# A minibinder sheet against a DUF4286 family protein

The starting design is an 88-residue minibinder that lays a four-stranded sheet against a helix and the neighbouring strands of a DUF4286 family protein from Actinomycetes.

Target sequence: MARYLQLVETVPFAGAEAEFNCWYDEVHIPQVLTMPGFLTGQRFRLVGEDPSSVPHYLAAYEIATDDIAETFRTIRDTGPLRTKSPAIDVARSIVRMYEALGPRFTRLGGQEHSAELFPD

Starting binder: QILEIEEDEDPEEAAEELVEEFAEENGLSEEEKERLLEVVKEFVKENPGNFSLYLFYESDDIIIIRLSNNIYLQIEKADSEIYIVPLF

The two are predicted to dock like this:
Amino acid sequence: MARYLQLVETVPFAGAEAEFNCWYDEVHIPQVLTMPGFLTGQRFRLVGEDPSSVPHYLAAYEIATDDIAETFRTIRDTGPLRTKSPAIDVARSIVRMYEALGPRFTRLGGQEHSAELFPD
Amino acid sequence: QILEIEEDEDPEEAAEELVEEFAEENGLSEEEKERLLEVVKEFVKENPGNFSLYLFYESDDIIIIRLSNNIYLQIEKADSEIYIVPLF
Repeated sequence: MARYLQLVETVPFAGAEAEFNCWYDEVHIPQVLTMPGFLTGQRFRLVGEDPSSVPHYLAAYEIATDDIAETFRTIRDTGPLRTKSPAIDVARSIVRMYEALGPRFTRLGGQEHSAELFPD
Repeated sequence: QILEIEEDEDPEEAAEELVEEFAEENGLSEEEKERLLEVVKEFVKENPGNFSLYLFYESDDIIIIRLSNNIYLQIEKADSEIYIVPLF
């Protein structure tokens, strides 16, 4: 089964950061993770931005699938069913998909573990 | 890789040229090209300022094209059907 990393760069509208983060964490990621093959999701904030600009964020999803084209079809078919937010500046979103080249390296001798989301 | 239509260009002519170049570069069938052109012409009528034809992903089954930062097209190679896909 092949592994992929989907990276989604997003930006809230000015003044909507709190609403954006709440929706992303409590609504959006849970919905994305219902799609087959999406194993984990983690969010990041861009470091070192101009403090006068709206912050940039990143969502990183690990995906495992035997058929990435089917994953794209699922994203297409379920997208209209996902809850939308007025807080996200969709026009500034950027999506990239990467195929894993090999094992995940770790400090503890290169052991690989499936990412397991903590329930809380 | 973002291509923009100049303000003094005919949007439909610019769309035709862009789609022809894209189809040739990426080996689209005539049917895929014709379906893509229909979608792009309609899109530029409604969005004359900003669009691109950027190959986002391709496999034996599917082609995904970025039309704008938040508008993606998906071509099913088996029947040349085109879908608008809201990638995140």

Binder F56, Y57 and I64 gather around target F72, binder E76 pairs with target R73 and R76, and the binder's terminal F88 rests in a largely hydrophobic pocket. All structures and binding effects here are computed and would need confirming by experiment. Each mutant is built on the incumbent, the best design so far.

## The sheet face and its flanking loops

We begin with N to L at position 70, E to A at 76, P to F at 86 and F to Y at 88. The original residues meet, respectively, target V90 and A91, the arginine pair, G79 and the pocket. The predicted outcome is a steep decline in binding. No reliable pose emerges; losing the salt bridges is one plausible cause.

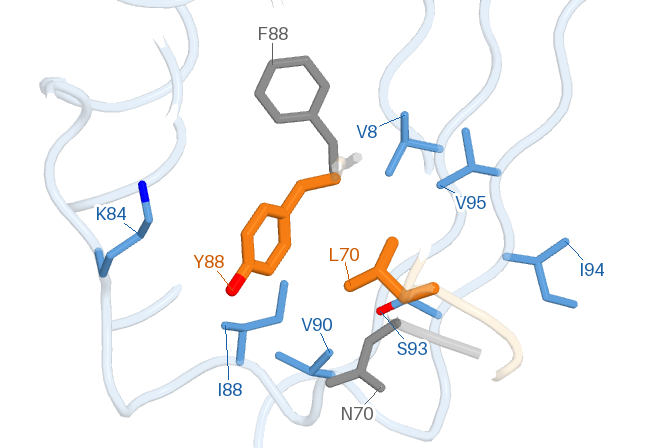
Binder F to Y at 88 and N to L at 70, with old side chains gray, new ones orange, and target residues including V8, V90 and V95 blue. In every panel, a dashed line is a polar contact in that particular model; the description keeps to bonds found in a majority of the models.

The next mutant has Y to W at position 72, which grazes target V95, with Q to K at 74 and Y to E at 83, both against target R76. If tested, it should come out far behind the incumbent. Its placement is uncertain, though lysine beside the target's arginines could be repelled.

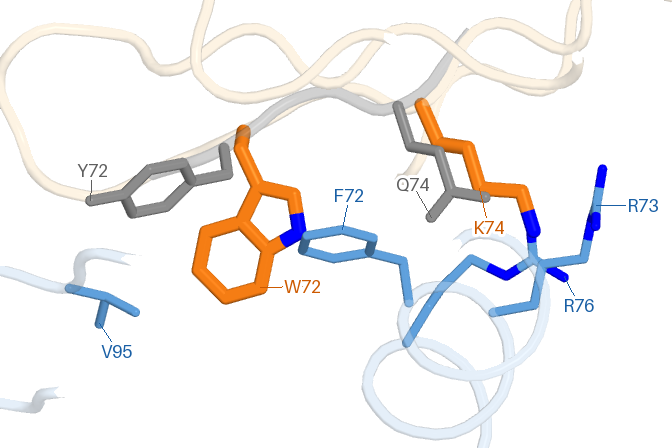
Y to W at 72 and Q to K at 74, overlaid on the earlier pose near target F72, R73, R76 and V95.

Y to F at position 57 alters a contact with target I68 and F72, while Q to E at 74 and E to K at 76 alter residues facing target R76. On this target, severe impairment is predicted. There is no convincing pose, and I suspect the charge reversal, which sets a cation against the arginine pair.

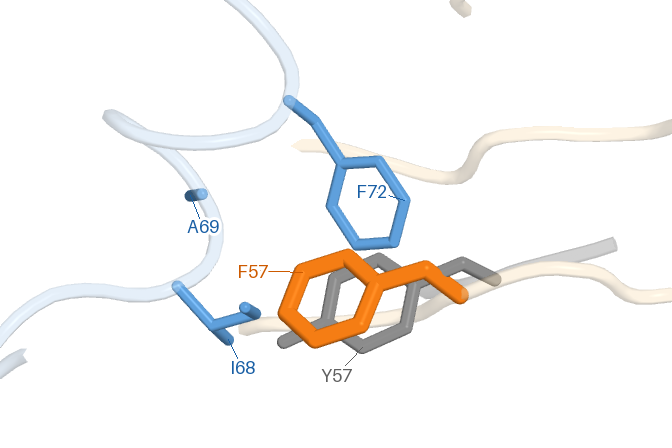
Y to F at 57, beside target I68, A69 and F72.

Now take Y to I at position 57, I to L at 62, L to E at 87 and F to A at 88. The first two sit on the target helix, the others on target V95 and in the pocket. Carrying these, the binder is expected to attach far less firmly. It finds no dependable pose, perhaps because the tail loses so much hydrophobic surface.

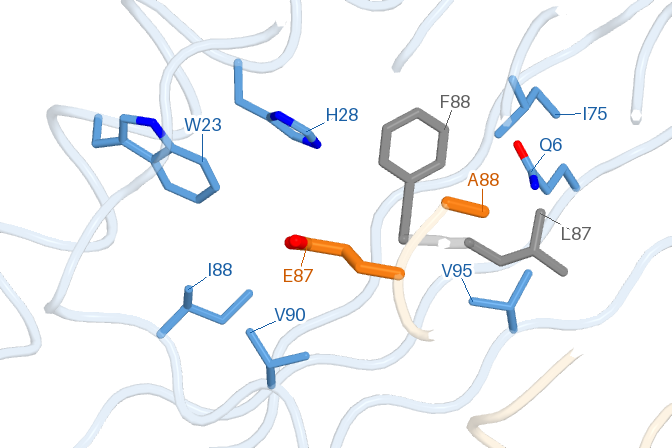
F to A at 88 and L to E at 87, near target Q6, I75 and V95.

Next come I to K at position 62, which leans on target A69, and Y to F at 72, which brushes target V95. The computed verdict is an impaired binder. The pose shifts, and the new phenylalanine meets target F72. The lysine pairs with target E70 but also approaches target R73, which may offset that attraction.

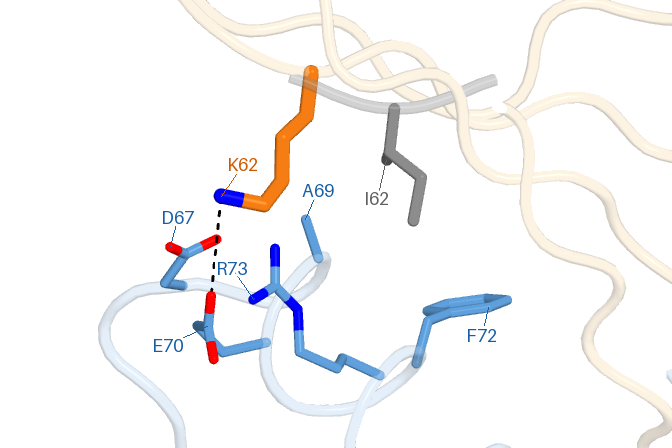
I to K at 62, with target A69, E70 and R73.

Another mutant combines Y to H at position 57 and I to Y at 64, both on target F72, with R to H at 66, near target R96, and P to I at 86, on target G79. It is predicted to be a much weaker binder than the incumbent. Without a trustworthy pose, crowding by the tyrosine is only a guess.

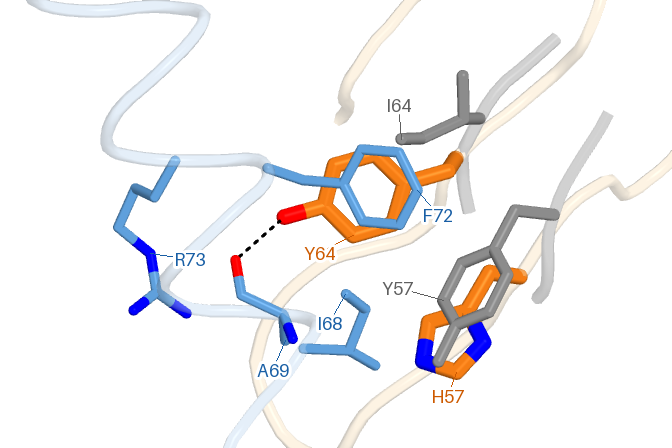
I to Y at 64 and Y to H at 57, near target I68, A69 and F72.

I to R at position 64 and E to A at 76 replace the contact with target F72 and the bridges to the arginine pair. Modelled binding declines sharply. No clear pose remains; a charge against an aromatic patch and a missing acid could both contribute.

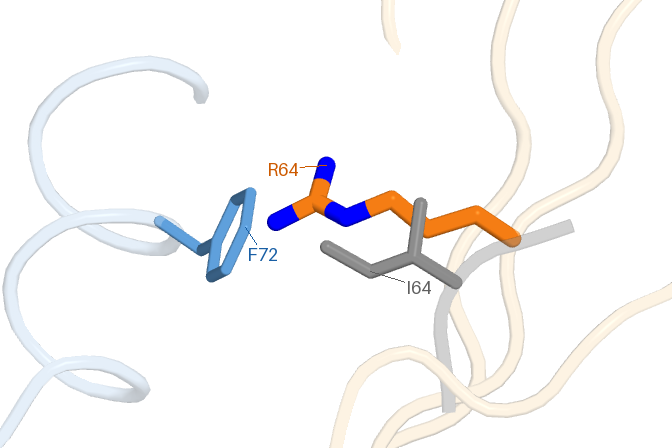
I to R at 64, overlaid on the earlier pose beside target F72.

## The tail and the target helix

Consider V to N at position 39, Q to L at 74 and F to L at 88. The valine has no steady target contact, the glutamine lies on target R76, and the phenylalanine touches target Q6, V8, V32, M35, I75 and R82. In a test, this mutant should finish far ahead, and it becomes the incumbent. Binder L74 now meets target F72, binder L88 lies on target V90 and S93, and binder N69 gains a backbone hydrogen bond to target S93. Better hydrophobic packing and a reseated tail may explain it, but no mutation is isolated.

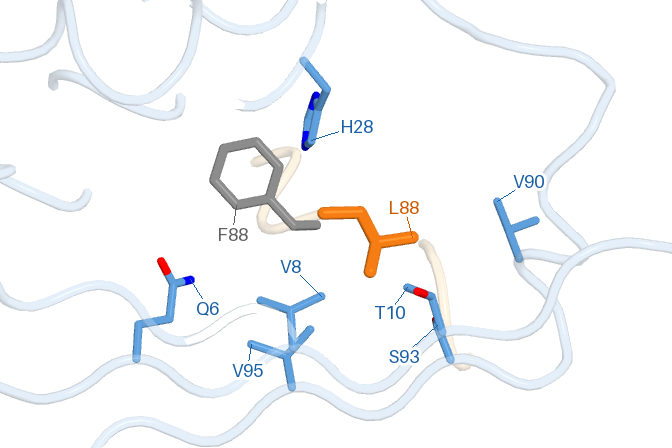
F to L at 88, with target V8, V90 and S93.

On that background come D to E at position 61, near target D67; E to A at 76, on the arginine pair; I to M at 84, grazing target R76; and L to A at 88, on target V90 and S93. The prediction is a large impairment. The pose is unresolved, and again both salt bridges and tail bulk are removed.

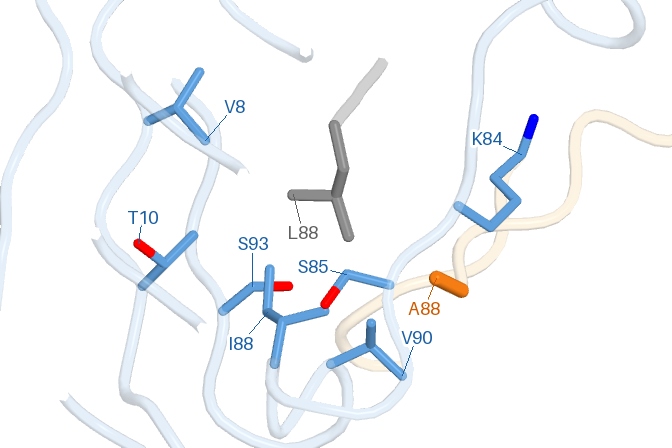
L to A at 88, overlaid on the earlier pose near target V90 and S93.

L to A at position 74 changes a contact with target F72, and L to K at 87 changes one with target F72, I75 and V95. With both, the binder is expected to hold less firmly. The alanine makes no steady contact, while the lysine hydrogen bonds to the backbone of target V90. That probably fails to repay the lost packing and the hydrogen bonds given up by binder N69.

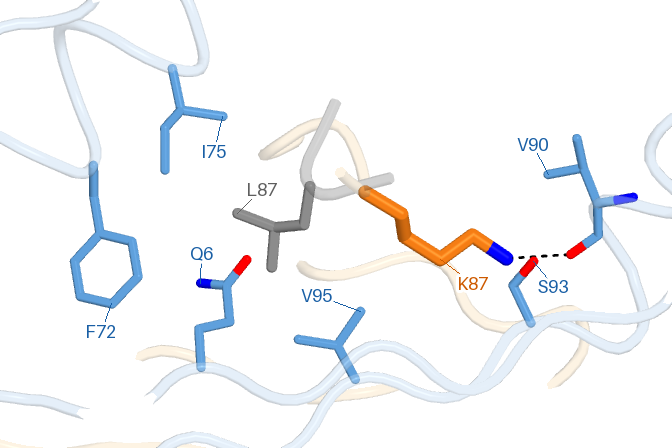
L to K at 87, among target F72, I75, V90 and V95.

## The loops and the rim of the sheet

Here we have Y to H at position 57, I to A at 62, N to Q at 70 and Y to F at 83. The first two touch target F72 and its neighbours, the asparagine target V90, and the last target R76. The computed verdict is an improved binder, and all four carry forward. Binder Q70 hydrogen bonds to the backbone of target A91 and S93, plausibly through its longer reach. Binder H57 and A62 touch less than their predecessors, while binder D61 gains a backbone hydrogen bond to target R73, so the credit cannot be assigned.

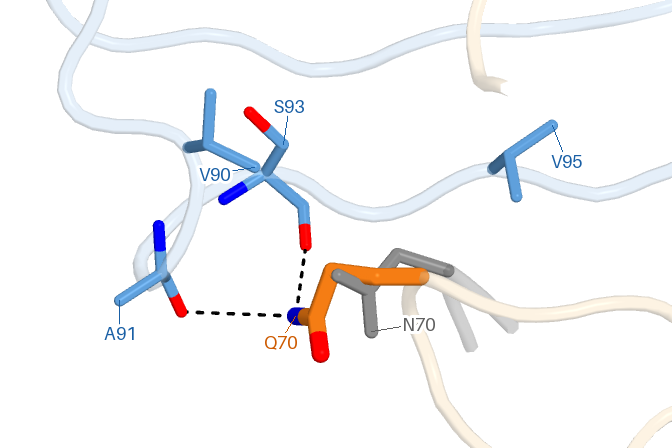
N to Q at 70 near target A91 and S93, with the old binder overlaid on the new pose.

D to V at position 61 and L to Q at 74 both change partners of target R73, one a salt bridge and the other a packing contact. This mutant is modelled as a far weaker binder than the incumbent. No settled pose appears, although the result fits a preference for leucine at 74.

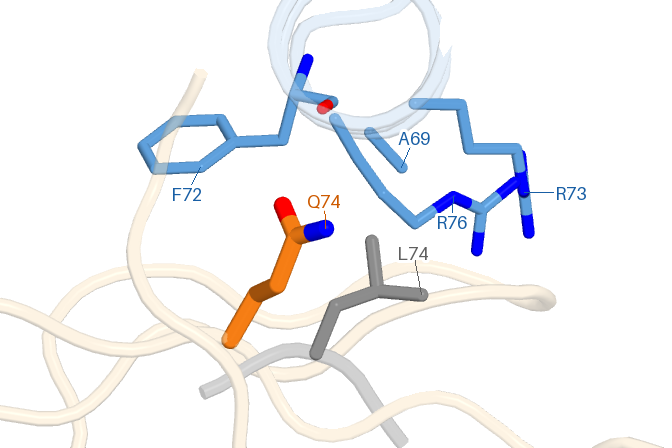
L to Q at 74, overlaid on the earlier pose near target F72, R73 and R76.

I to L at position 5, K to L at 41 and F to E at 51 involve residues with no steady target contact. The predicted result is a large decline. The replacements make none either, yet binder D61 and Q70 lose hydrogen bonds to the target. The effect seems indirect, and local contacts do not explain it.

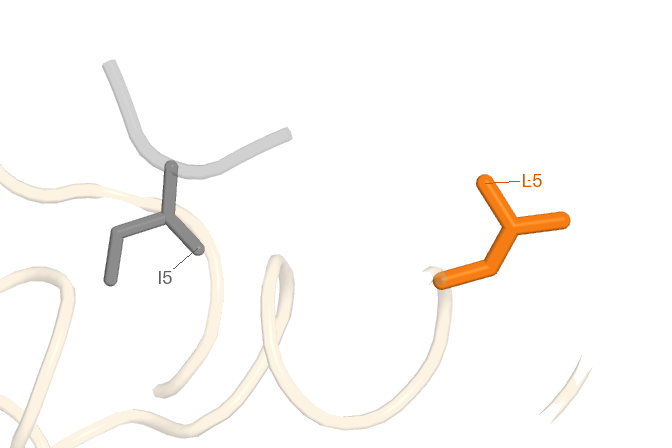
I to L at 5, with the old binder overlaid on the new pose and no target residue close enough to draw.

## The tail and the patch around target F72

F to Y at position 83 restores the original residue against target R76. It comes with L to I at 88, where the leucine now sits among target V32, M35, F38 and I75. If tested, the pair should come out about level with the incumbent, which stays. Both replacements keep those contacts, as might be expected of such similar side chains.

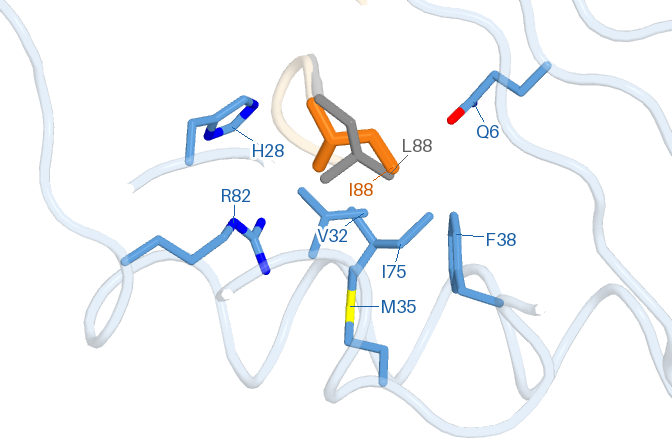
L to I at 88, among target V32, M35, F38 and I75.

E to L at position 32, without a steady target contact, accompanies L to M at 87, which in the incumbent touches target V95. The calculation points to an improvement, and this becomes the incumbent. Binder M87 spans target F72, I75 and V95, and binder L88 returns to target V90 and S93. Flexible, nonpolar methionine probably suits the space between helix and strand, though position 32 may contribute.

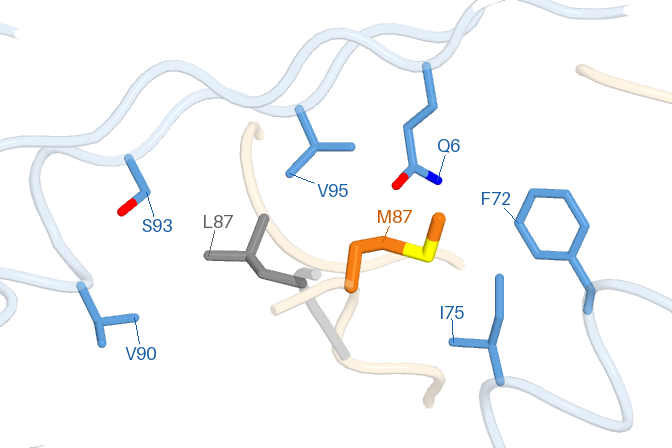
L to M at 87, with target F72, I75 and V95.

F to I at position 56 and I to L at 64 change neighbours of target F72. They come with V to W at 85, on target I75 and R76, and L to Y at 88, on target V90 and S93. So altered, the binder is predicted to attach much less firmly. It cannot be placed reliably, and the larger rings may not fit.

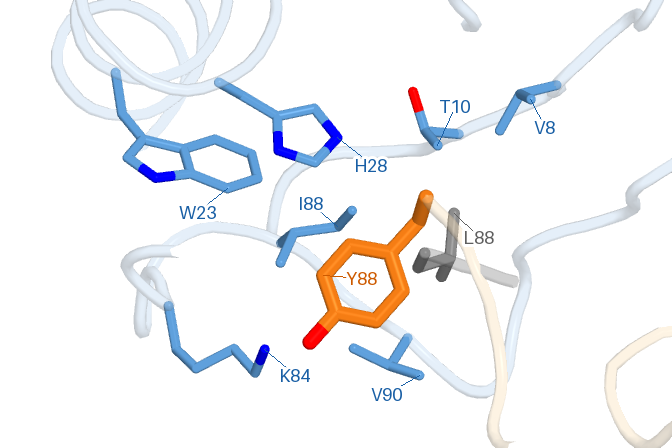
L to Y at 88, near target V8, H28 and V90.

Then come F to M at position 56, on target Y4, I68, F72 and M97; E to Q at 76, on the arginine pair; and P to E at 86, skimming target I75 and R82. The modelled verdict is an impaired binder. Methionine keeps only target F72 and M97, glutamine hydrogen bonds to target R73, and binder D61 loses its salt bridge. Thinner packing and weaker charge pairing are the likely costs.

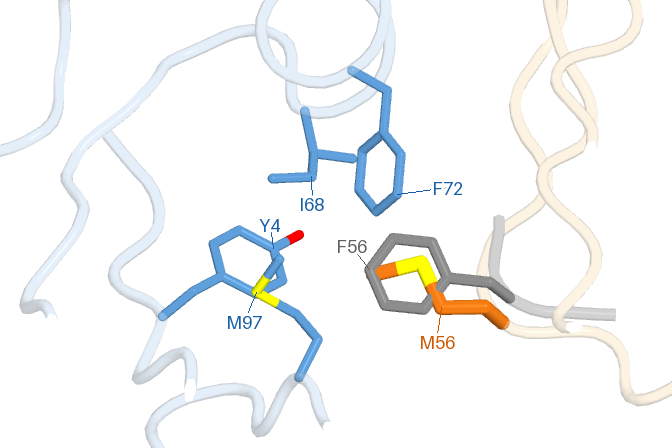
F to M at 56, with target Y4, I68, F72 and M97.

Y to Q at position 72 changes a contact with target F72, and L to P at 74 one with target R73 and R76. This is predicted to be a much weaker binder than the incumbent. No credible pose results; proline, lacking a backbone NH, may disrupt the strand.

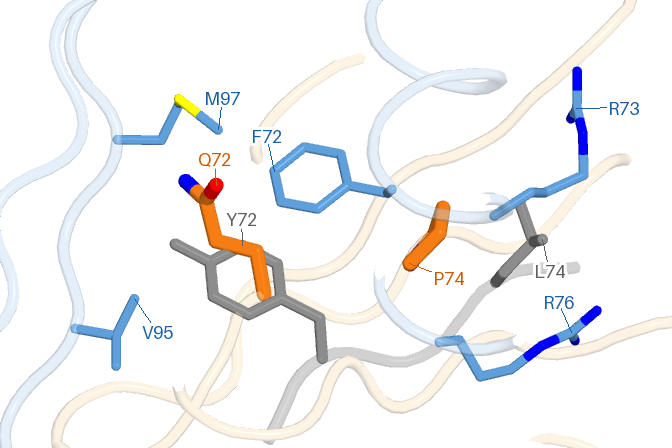
Y to Q at 72 and L to P at 74, near target F72, R73 and R76.

## What the target wants

The best design is the mutant that introduced binder L32 and M87. It also carries N39, H57, A62, Q70, L74, F83 and L88, and is predicted to bind far better than the start, with a confidently modelled interface.

Final binder: QILEIEEDEDPEEAAEELVEEFAEENGLSEELKERLLENVKEFVKENPGNFSLYLFHESDDAIIIRLSNQIYLLIEKADSEIFIVPML

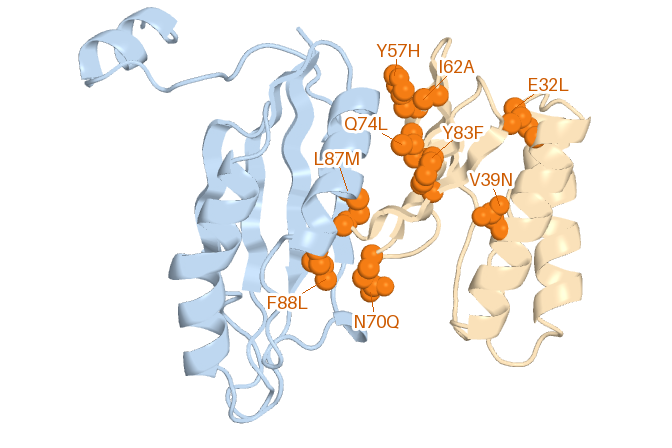
The final complex, with the target pale blue, the binder pale orange and side chains that differ from the start as orange spheres.

The predictions favor a hydrophobic cover over target F72, built from aromatic residues at binder positions 56 and 72, isoleucine at 64 and methionine at 87. At target R73 and R76, they favor acids at binder 61 and 76, with binder L74, F83 and V85 packed alongside. Glutamine at binder 70 reaches the target backbone, and binder 88 appears to suit a medium aliphatic residue, leucine or isoleucine.

They disfavor removing the acid at binder 76, charging 64 or 87, putting proline at 74, or placing alanine or tyrosine at 88. Even residues outside the interface can matter. Since every mutant combines mutations, each of these preferences remains an inference.